The target is the enamine deaminase RidA (YjgF/YER057c/UK114 family) from Kribbella.

Target sequence: MTIERTNPDGLHATPGYHHVTKVQADTMVYLAGQCPLQPSGELAEGGLEGQTEQVIRNILIALDAAGATPDDVVRTVIYVASPVREELSAVWAQLNASPLAPAFTTASTLLGVAQLGFPKQLVEIDVTAAL

Starting binder sequence: SEDQDIANFKDFIKGLNTALKVIQTKKFIAALPEGSQQHPKVRKVAQKLLAKLEKQKAAEDAAAQ

Computed backbone of the complex, before any changes:
Amino acid sequence: MTIERTNPDGLHATPGYHHVTKVQADTMVYLAGQCPLQPSGELAEGGLEGQTEQVIRNILIALDAAGATPDDVVRTVIYVASPVREELSAVWAQLNASPLAPAFTTASTLLGVAQLGFPKQLVEIDVTAAL
Amino acid sequence: SEDQDIANFKDFIKGLNTALKVIQTKKFIAALPEGSQQHPKVRKVAQKLLAKLEKQKAAEDAAAQ
């Protein structure tokens, strides 16, 4: 298995992700979009920050169950239900200050969206890993 | 352009607390291609910014004790 993360000359500087992730692997691991629901099924408290913390925990659990680590992540898409760019930056910063931080060195997308699927849901993250 | 890359990054982090600005500035520097001549100004400016932010964080930590 090889995972190559590069920022080639000719592309803009990034806030920590790499423009290109090239993968040669035996197994691809696709997580469902991870939502800020507790094991009980209840939405995590504490607004965007608390919901992001729950999504981090849920991703770590799902990766571990698949035999993957944050370093094995090859693609992320981060959805934030907010029209405020500073809230998108705050989610990115929180992710990059967490145990999940290595996952966000890969090819990553950060989006503001109007709505997410569960009531009052503010964040959802798609994660793909390779083994 | 390097000037635009610097402006974009500063705007991206402007609402963060100092501790998070330090972390993000380290990651910004780490993501720059090594050995590339494309980003020499970005690297230099970001390293100066990091030093300023680390000094600011140290002062804030001292004041909070």
């Amino acid at each position: 298995m090889t995972i190559e993360r590069t920022n080639p000359d000719g592309l803009h500087a990034t806030p920590g992700y790499h423009h290109v992730t090239k993968v040669q692997a035996d197994t691809m691991v696709y997580l469902a979009g991870q939502c800020p629901l507790q094991p009980s099924g209840e939405l995590a408290e504490g607004g965007l920050e608390g919901q992001t913390e729950q999504v981090i925990r849920n991703i770590l659990i799902a990766l571990d169950a698949a035999g993957a680590t944050p370093d094995d992540v090859v693609r992320t898409v981060i959805y934030v239900a907010s029209p405020v760019r500073e809230e998108l930056s705050a989610v990115w910063a929180q992710l990059n200050a967490s145990p999940l931080a290595p996952a966000f060195t890969t090819a990553s997308t950060l989006l503001g969206v109007a709505q997410l699927g569960f009531p009052k849901q503010l964040v959802e993250i798609d994660v793909t890993a390779a083994l | 352009s390097e000037d635009q890359d610097i402006a974009n990054f500063k705007d991206f982090i402007k609402g963060l607390n100092t501790a998070l600005k330090v972390i993000q500035t380290k990651k910004f520097i780490a993501a720059l291609p090594e050995g590339s001549q494309q980003h020499p100004k970005v690297r230099k400016v970001a390293q100066k910014l990091l030093a300023k932010l680390e000094k600011q964080k140290a002062a804030e930590d001292a004041a909070a004790q």

All structures and outcomes here are a model's predictions, and none has been checked by experiment.

## Variant 1: L20V

The first change is L20V, and the result is predicted to bind less tightly than the parent sequence. L20, in the binder's second helix, rests against target A93. Valine is a carbon shorter and only grazes that alanine, so the position probably needs more reach.

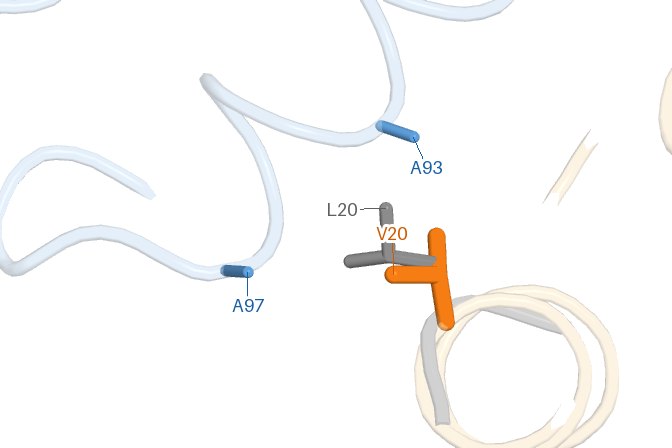
L20V near target A93 and A97, with the old side chain in gray, the new one in orange and target residues in blue. The close-ups each come from a single predicted structure, whose polar contacts are dashed; the text follows the consensus of the predictions, so the two can differ.

## Variant 2: F28T

On its own, F28T appears to strongly disfavor binding in the model. F28, also in helix 2, lies against A13 and T14 in a target loop. With threonine, the binder cannot be placed reliably, which suggests that a small polar side chain cannot replace the ring's broad nonpolar face.

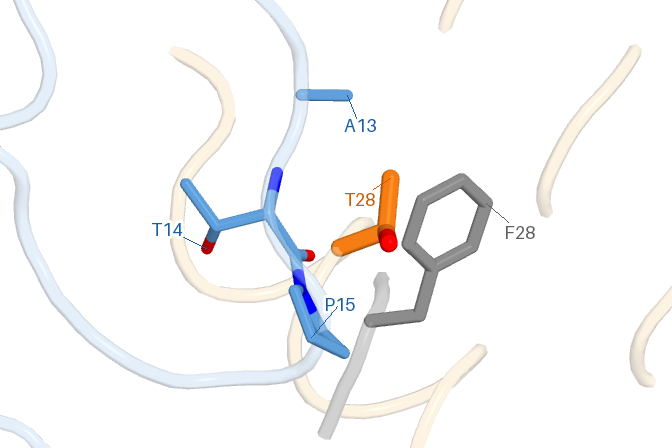
F28T laid onto the parent's pose, beside target A13, T14 and P15.

## Variant 3: A31Y

For A31Y, the predicted outcome is a large loss relative to the parent sequence. A31, in helix 2, touches target G16 and hydrogen-bonds through its backbone to target N7. The variant has no dependable binding mode. Glycine lets a partner come very close, plausibly leaving too little room for tyrosine.

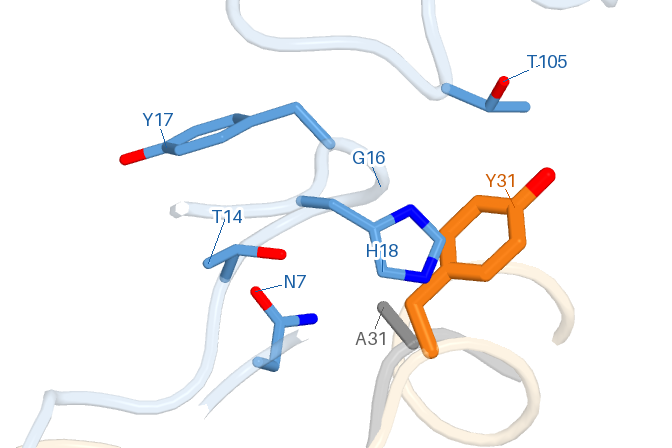
A31Y with target N7, T14, G16, Y17 and H18.

## Variant 4: L20W/L32E

Compared with the parent sequence, L20W/L32E ranks far lower for predicted binding. L20 meets target A93 and the binder's loop residue L32 brushes target A13, but the variant's placement is uncertain. Either tryptophan's bulk or a charge beside a nonpolar residue could be responsible.

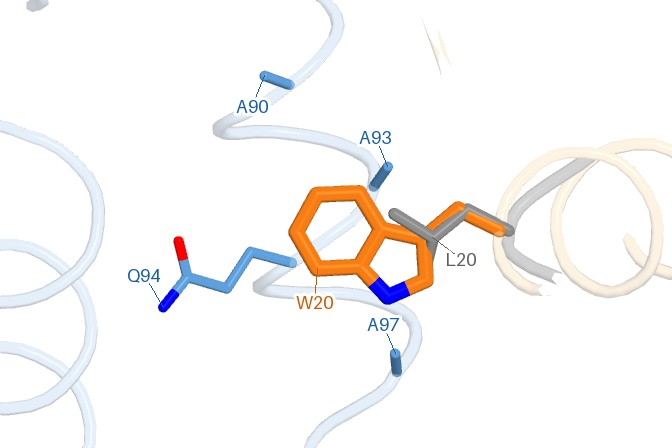
L20W with target A90, A93, Q94 and A97.

## Variant 5: L20Y/H39K

In the L20Y/H39K variant, the predicted interaction is stronger, and this becomes the parent sequence. Y20 extends beyond target A93 to Q94 and A97. In the binder's loop, K39 keeps histidine's contact with target A13 and adds a hydrogen bond to the backbone of target L11, a natural role for a long, flexible donor.

Elsewhere, binder L16 gains target S89 and binder I23 gains target A97, while binder K14, P33 and Q38 lose some contact. Neither change can be credited alone.

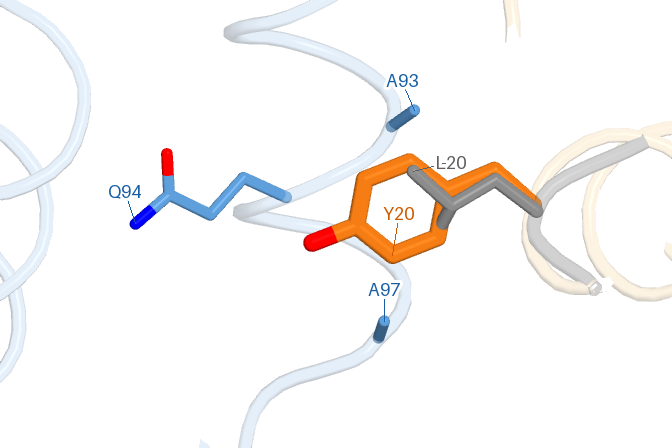
L20Y with target A93, Q94 and A97.

## Variant 6: L16F/Q38L

Next comes L16F/Q38L, expected to bind far more weakly than the parent sequence. Both are loop positions: L16 nestles against target S89, A90 and A93, and Q38 against target D9. The model finds no trustworthy arrangement for the variant. Phenylalanine may crowd the target helix, or leucine may suit the acidic neighbor poorly.

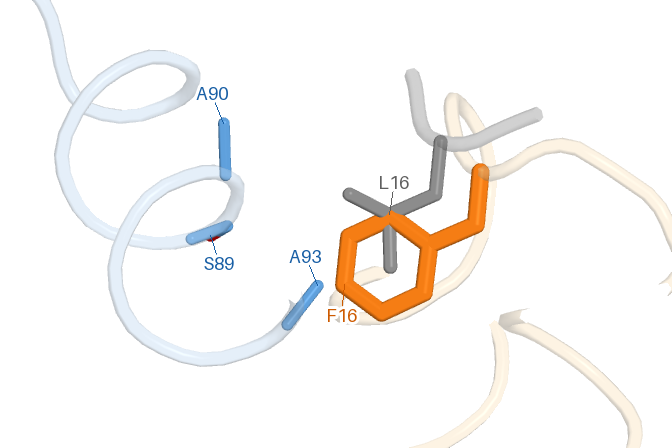
L16F with target S89, A90 and A93.

## Variant 7: F12I/L16W

Together, F12I/L16W appear to weigh heavily against binding in the model. F12, in helix 1, fits among target P15, S89, W92 and L110, with a backbone hydrogen bond to S89. The variant cannot be positioned with confidence. Isoleucine may underfill that site, and tryptophan may overfill leucine's place by target A90 and A93.

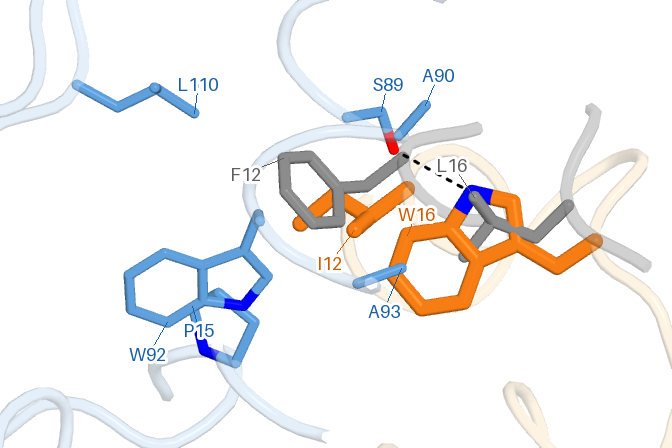
F12I/L16W with target P15, S89, A90, W92, A93 and L110.

## Variant 8: F28Y/A31G

The computed binding outcome for F28Y/A31G is a loss against the parent sequence. Y28 still covers target A13 and T14. G31 keeps the backbone bond to target N7 but no longer touches target G16. The missing methyl, glycine's weak helix preference or tyrosine's added hydroxyl could each contribute.

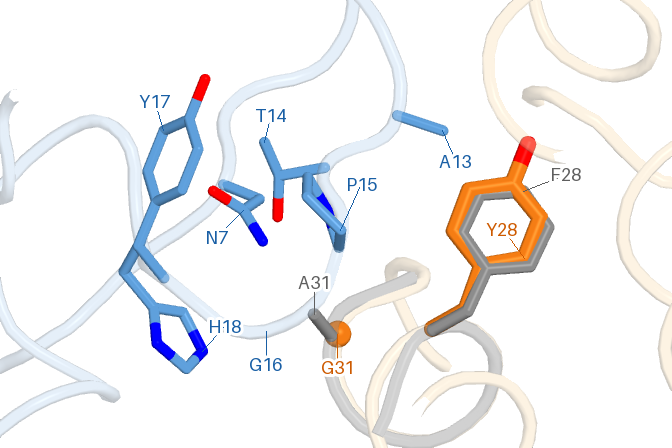
F28Y/A31G with target N7, A13, T14 and G16.

## Variant 9: Q37K/P40A

Set against the parent sequence, Q37K/P40A ranks higher for predicted binding and is carried forward. Neither loop position 37 nor position 40 in helix 3 touches the target steadily, before or after. Binder P33 regains target N7, while binder K39 loses target A13. The loop may settle differently, but the contacts do not explain the gain.

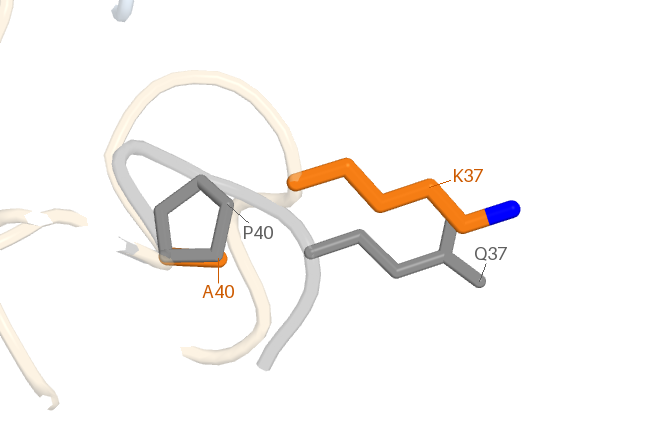
Q37K/P40A, with no target residue close enough to draw.

## Variant 10: K44E

With K44E, the modelled interaction is about as strong as before, and the parent sequence stays. Neither residue at this helix 3 position has lasting contact with the target, which probably explains why reversing the charge matters so little.

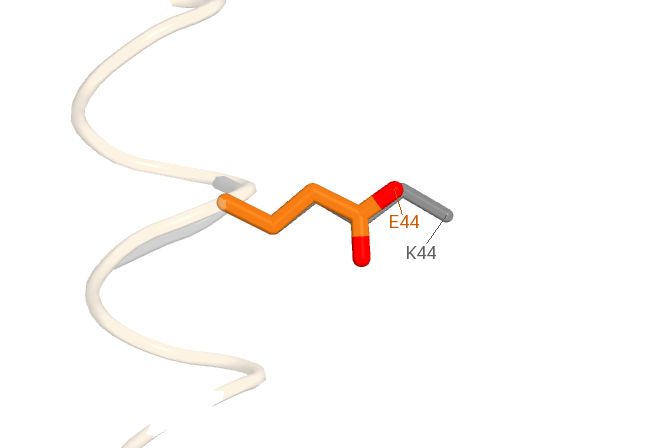
K44E, with no target residue close enough to draw.

## Variant 11: Q24M

The change here is Q24M, which gives a tighter predicted binder and the new parent sequence. Q24, in helix 2, hydrogen-bonds to target W92 and touches target A93. Methionine gives up the bond but contacts target P15, W92, A93 and N96. Its flexible, nonpolar side chain seems to fill this largely hydrophobic space between the target's loop and helix better than an amide does.

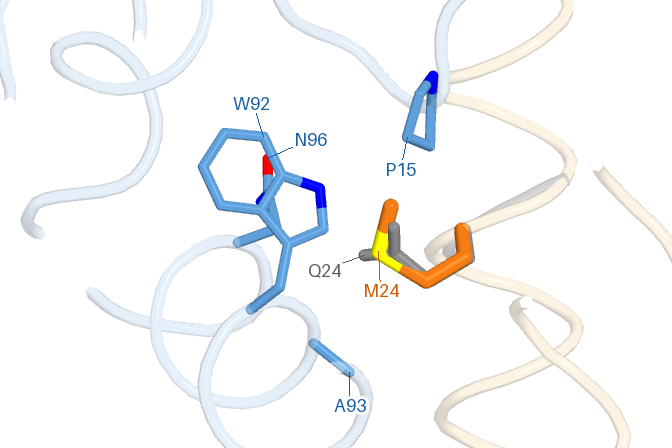
Q24M with target P15, W92, A93 and N96.

## Variant 12: K27L/S36P

As a pair, K27L/S36P appear to disfavor binding in the model. In helix 2, L27 touches target N96 as lysine does. In the loop, proline lacks the hydrogen bond that S36 makes to target D9. Binder P33 now meets D9, but binder M24 loses N96. The missing bond is a plausible cause, though it is not isolated.

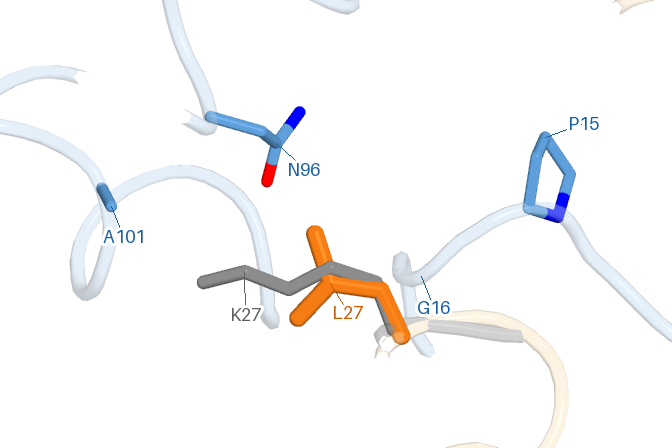
K27L with target P15, G16, N96 and A101.

## Variant 13: D5Q/L32H

For D5Q/L32H, the predicted result is a large loss relative to the parent sequence. In helix 1, Q5 keeps aspartate's contacts with target H12 and A13, including the bond to the A13 backbone. Where leucine only skims A13, H32 lies against it and target T14, bonding to the T14 backbone.

Binder K27 and K39 also gain hydrogen bonds, while binder P33 loses target N7. These mostly added contacts do not account for the drop.

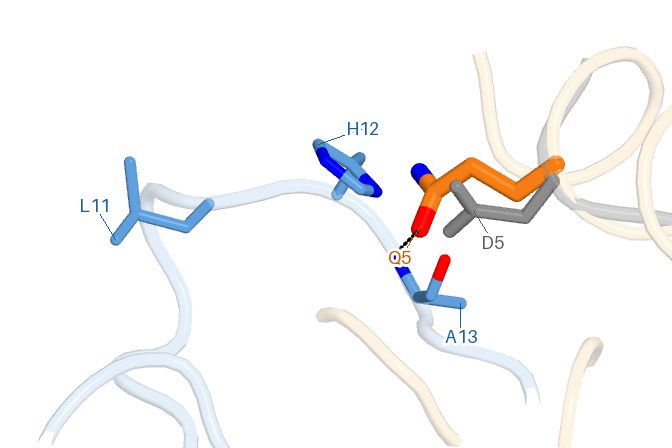
D5Q with target L11, H12 and A13.

## Variant 14: Y20L

Next to the parent sequence, Y20L ranks about equally for predicted binding, so Y20 stays. Leucine keeps target A93 but gives up Q94 and A97, and binder L16 and I23 lose target S89 and A97, respectively. Tyrosine's wider footprint apparently adds little in this background, hinting that H39K mattered in variant 5.

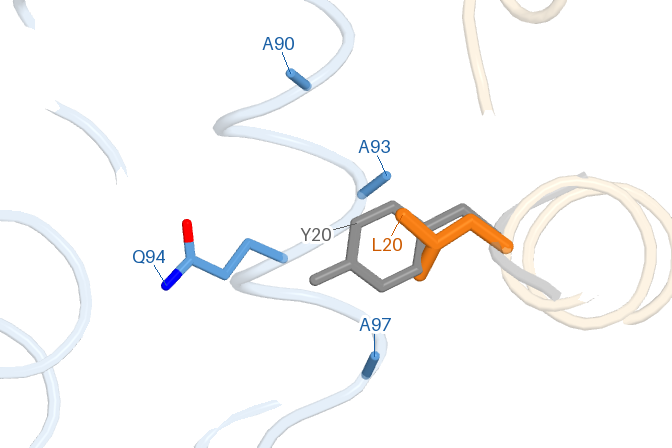
Y20L with target A90, A93, Q94 and A97.

## Variant 15: I23V

In the I23V variant, the predicted interaction is essentially preserved, and the parent sequence is kept. I23, in helix 2, touches target A97, while valine touches both A97 and target N96. Either branched nonpolar side chain seems adequate.

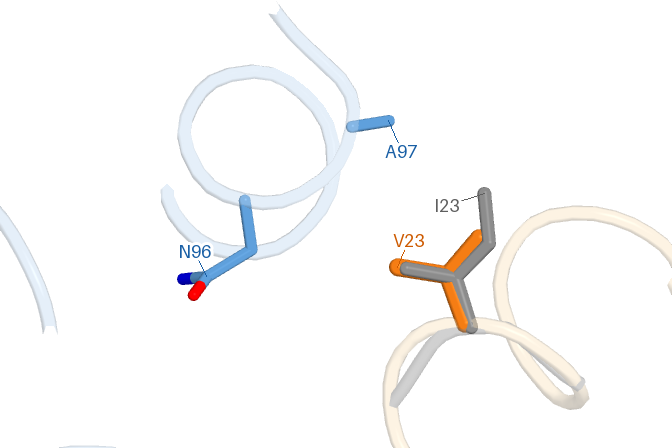
I23V with target N96 and A97.

## Variant 16: L16R/A31L

Now L16R/A31L is evaluated, and it is predicted to bind far less tightly than the parent sequence. R16 forms a salt bridge with target E86 and keeps A90, but loses S89 and A93. Binder K14 loses its own bridge to E86. L31 keeps alanine's contacts and adds target Y17 and H18. Lost nonpolar contact at 16 or crowding at 31 may outweigh the additions.

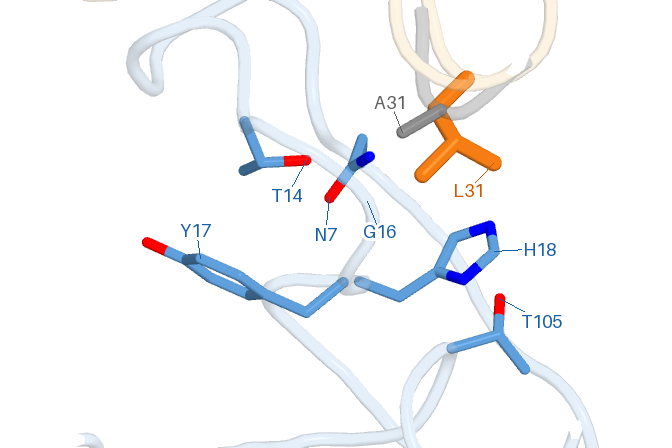
A31L with target N7, G16, Y17 and H18.

## Variant 17: A31N/K39H

Taken together, A31N/K39H appear to strongly disfavor binding in the model. N31 keeps alanine's contacts and adds hydrogen bonds to target T14 and the backbones of G16 and Y17. H39 loses lysine's bond to target L11 and makes only glancing contacts. That loss, or the cost of burying an amide in a tight spot, could explain the result.

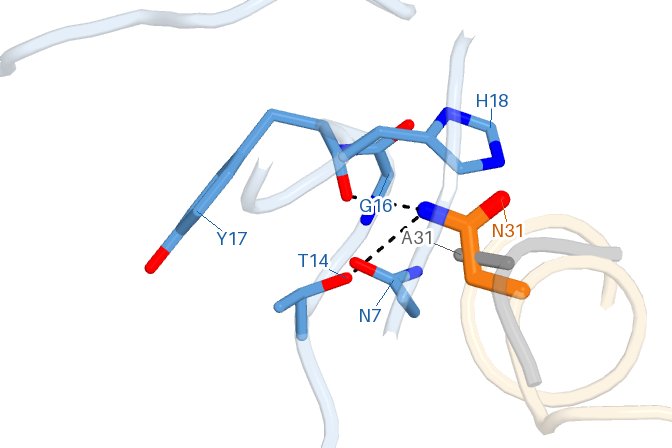
A31N with target N7, T14, G16 and Y17.

## What this target wants

The best design carries L20Y/Q24M/Q37K/H39K/P40A. It is predicted to bind far better than the start, with a confidently modelled interface.

Final binder sequence: SEDQDIANFKDFIKGLNTAYKVIMTKKFIAALPEGSKQKAKVRKVAQKLLAKLEKQKAAEDAAAQ

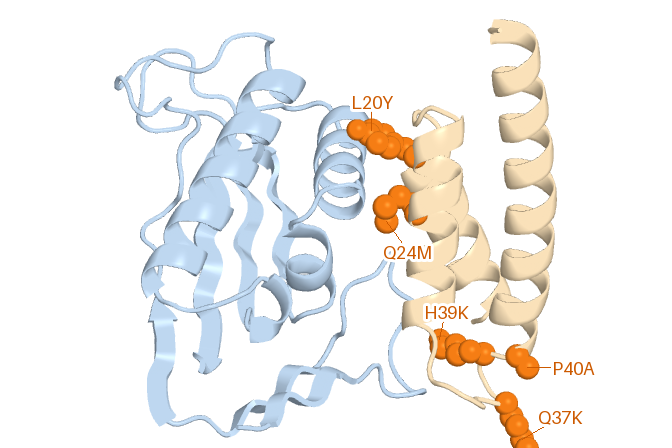
The final complex, with the target in pale blue, the binder in pale orange and the changed side chains as orange spheres.

The predictions favor nonpolar coverage of the target's A13–G16 loop and S89–A97 helix surface. On the binder, that means methionine at 24 against target P15 and W92, and phenylalanine at 28 over target A13 and T14. Position 20 takes leucine or tyrosine against target A93, and 23 takes isoleucine or valine. F12 and L16 look worth keeping, although they were only changed in pairs.

Polar contacts surround this core: binder D5 with the target's A13 backbone, S36 with target D9, K39 with the target's L11 backbone, and D11 and K14 with target R85 and E86, respectively. The predictions also favor K37 and A40 as a pair, despite their lack of steady target contact.

The changes to avoid, on these predictions, are valine at 20, threonine at 28 and bulk at 31, where every variant that replaces alanine fares worse. Extra contacts alone are a poor guide, since several variants add hydrogen bonds or a salt bridge and still lose predicted affinity.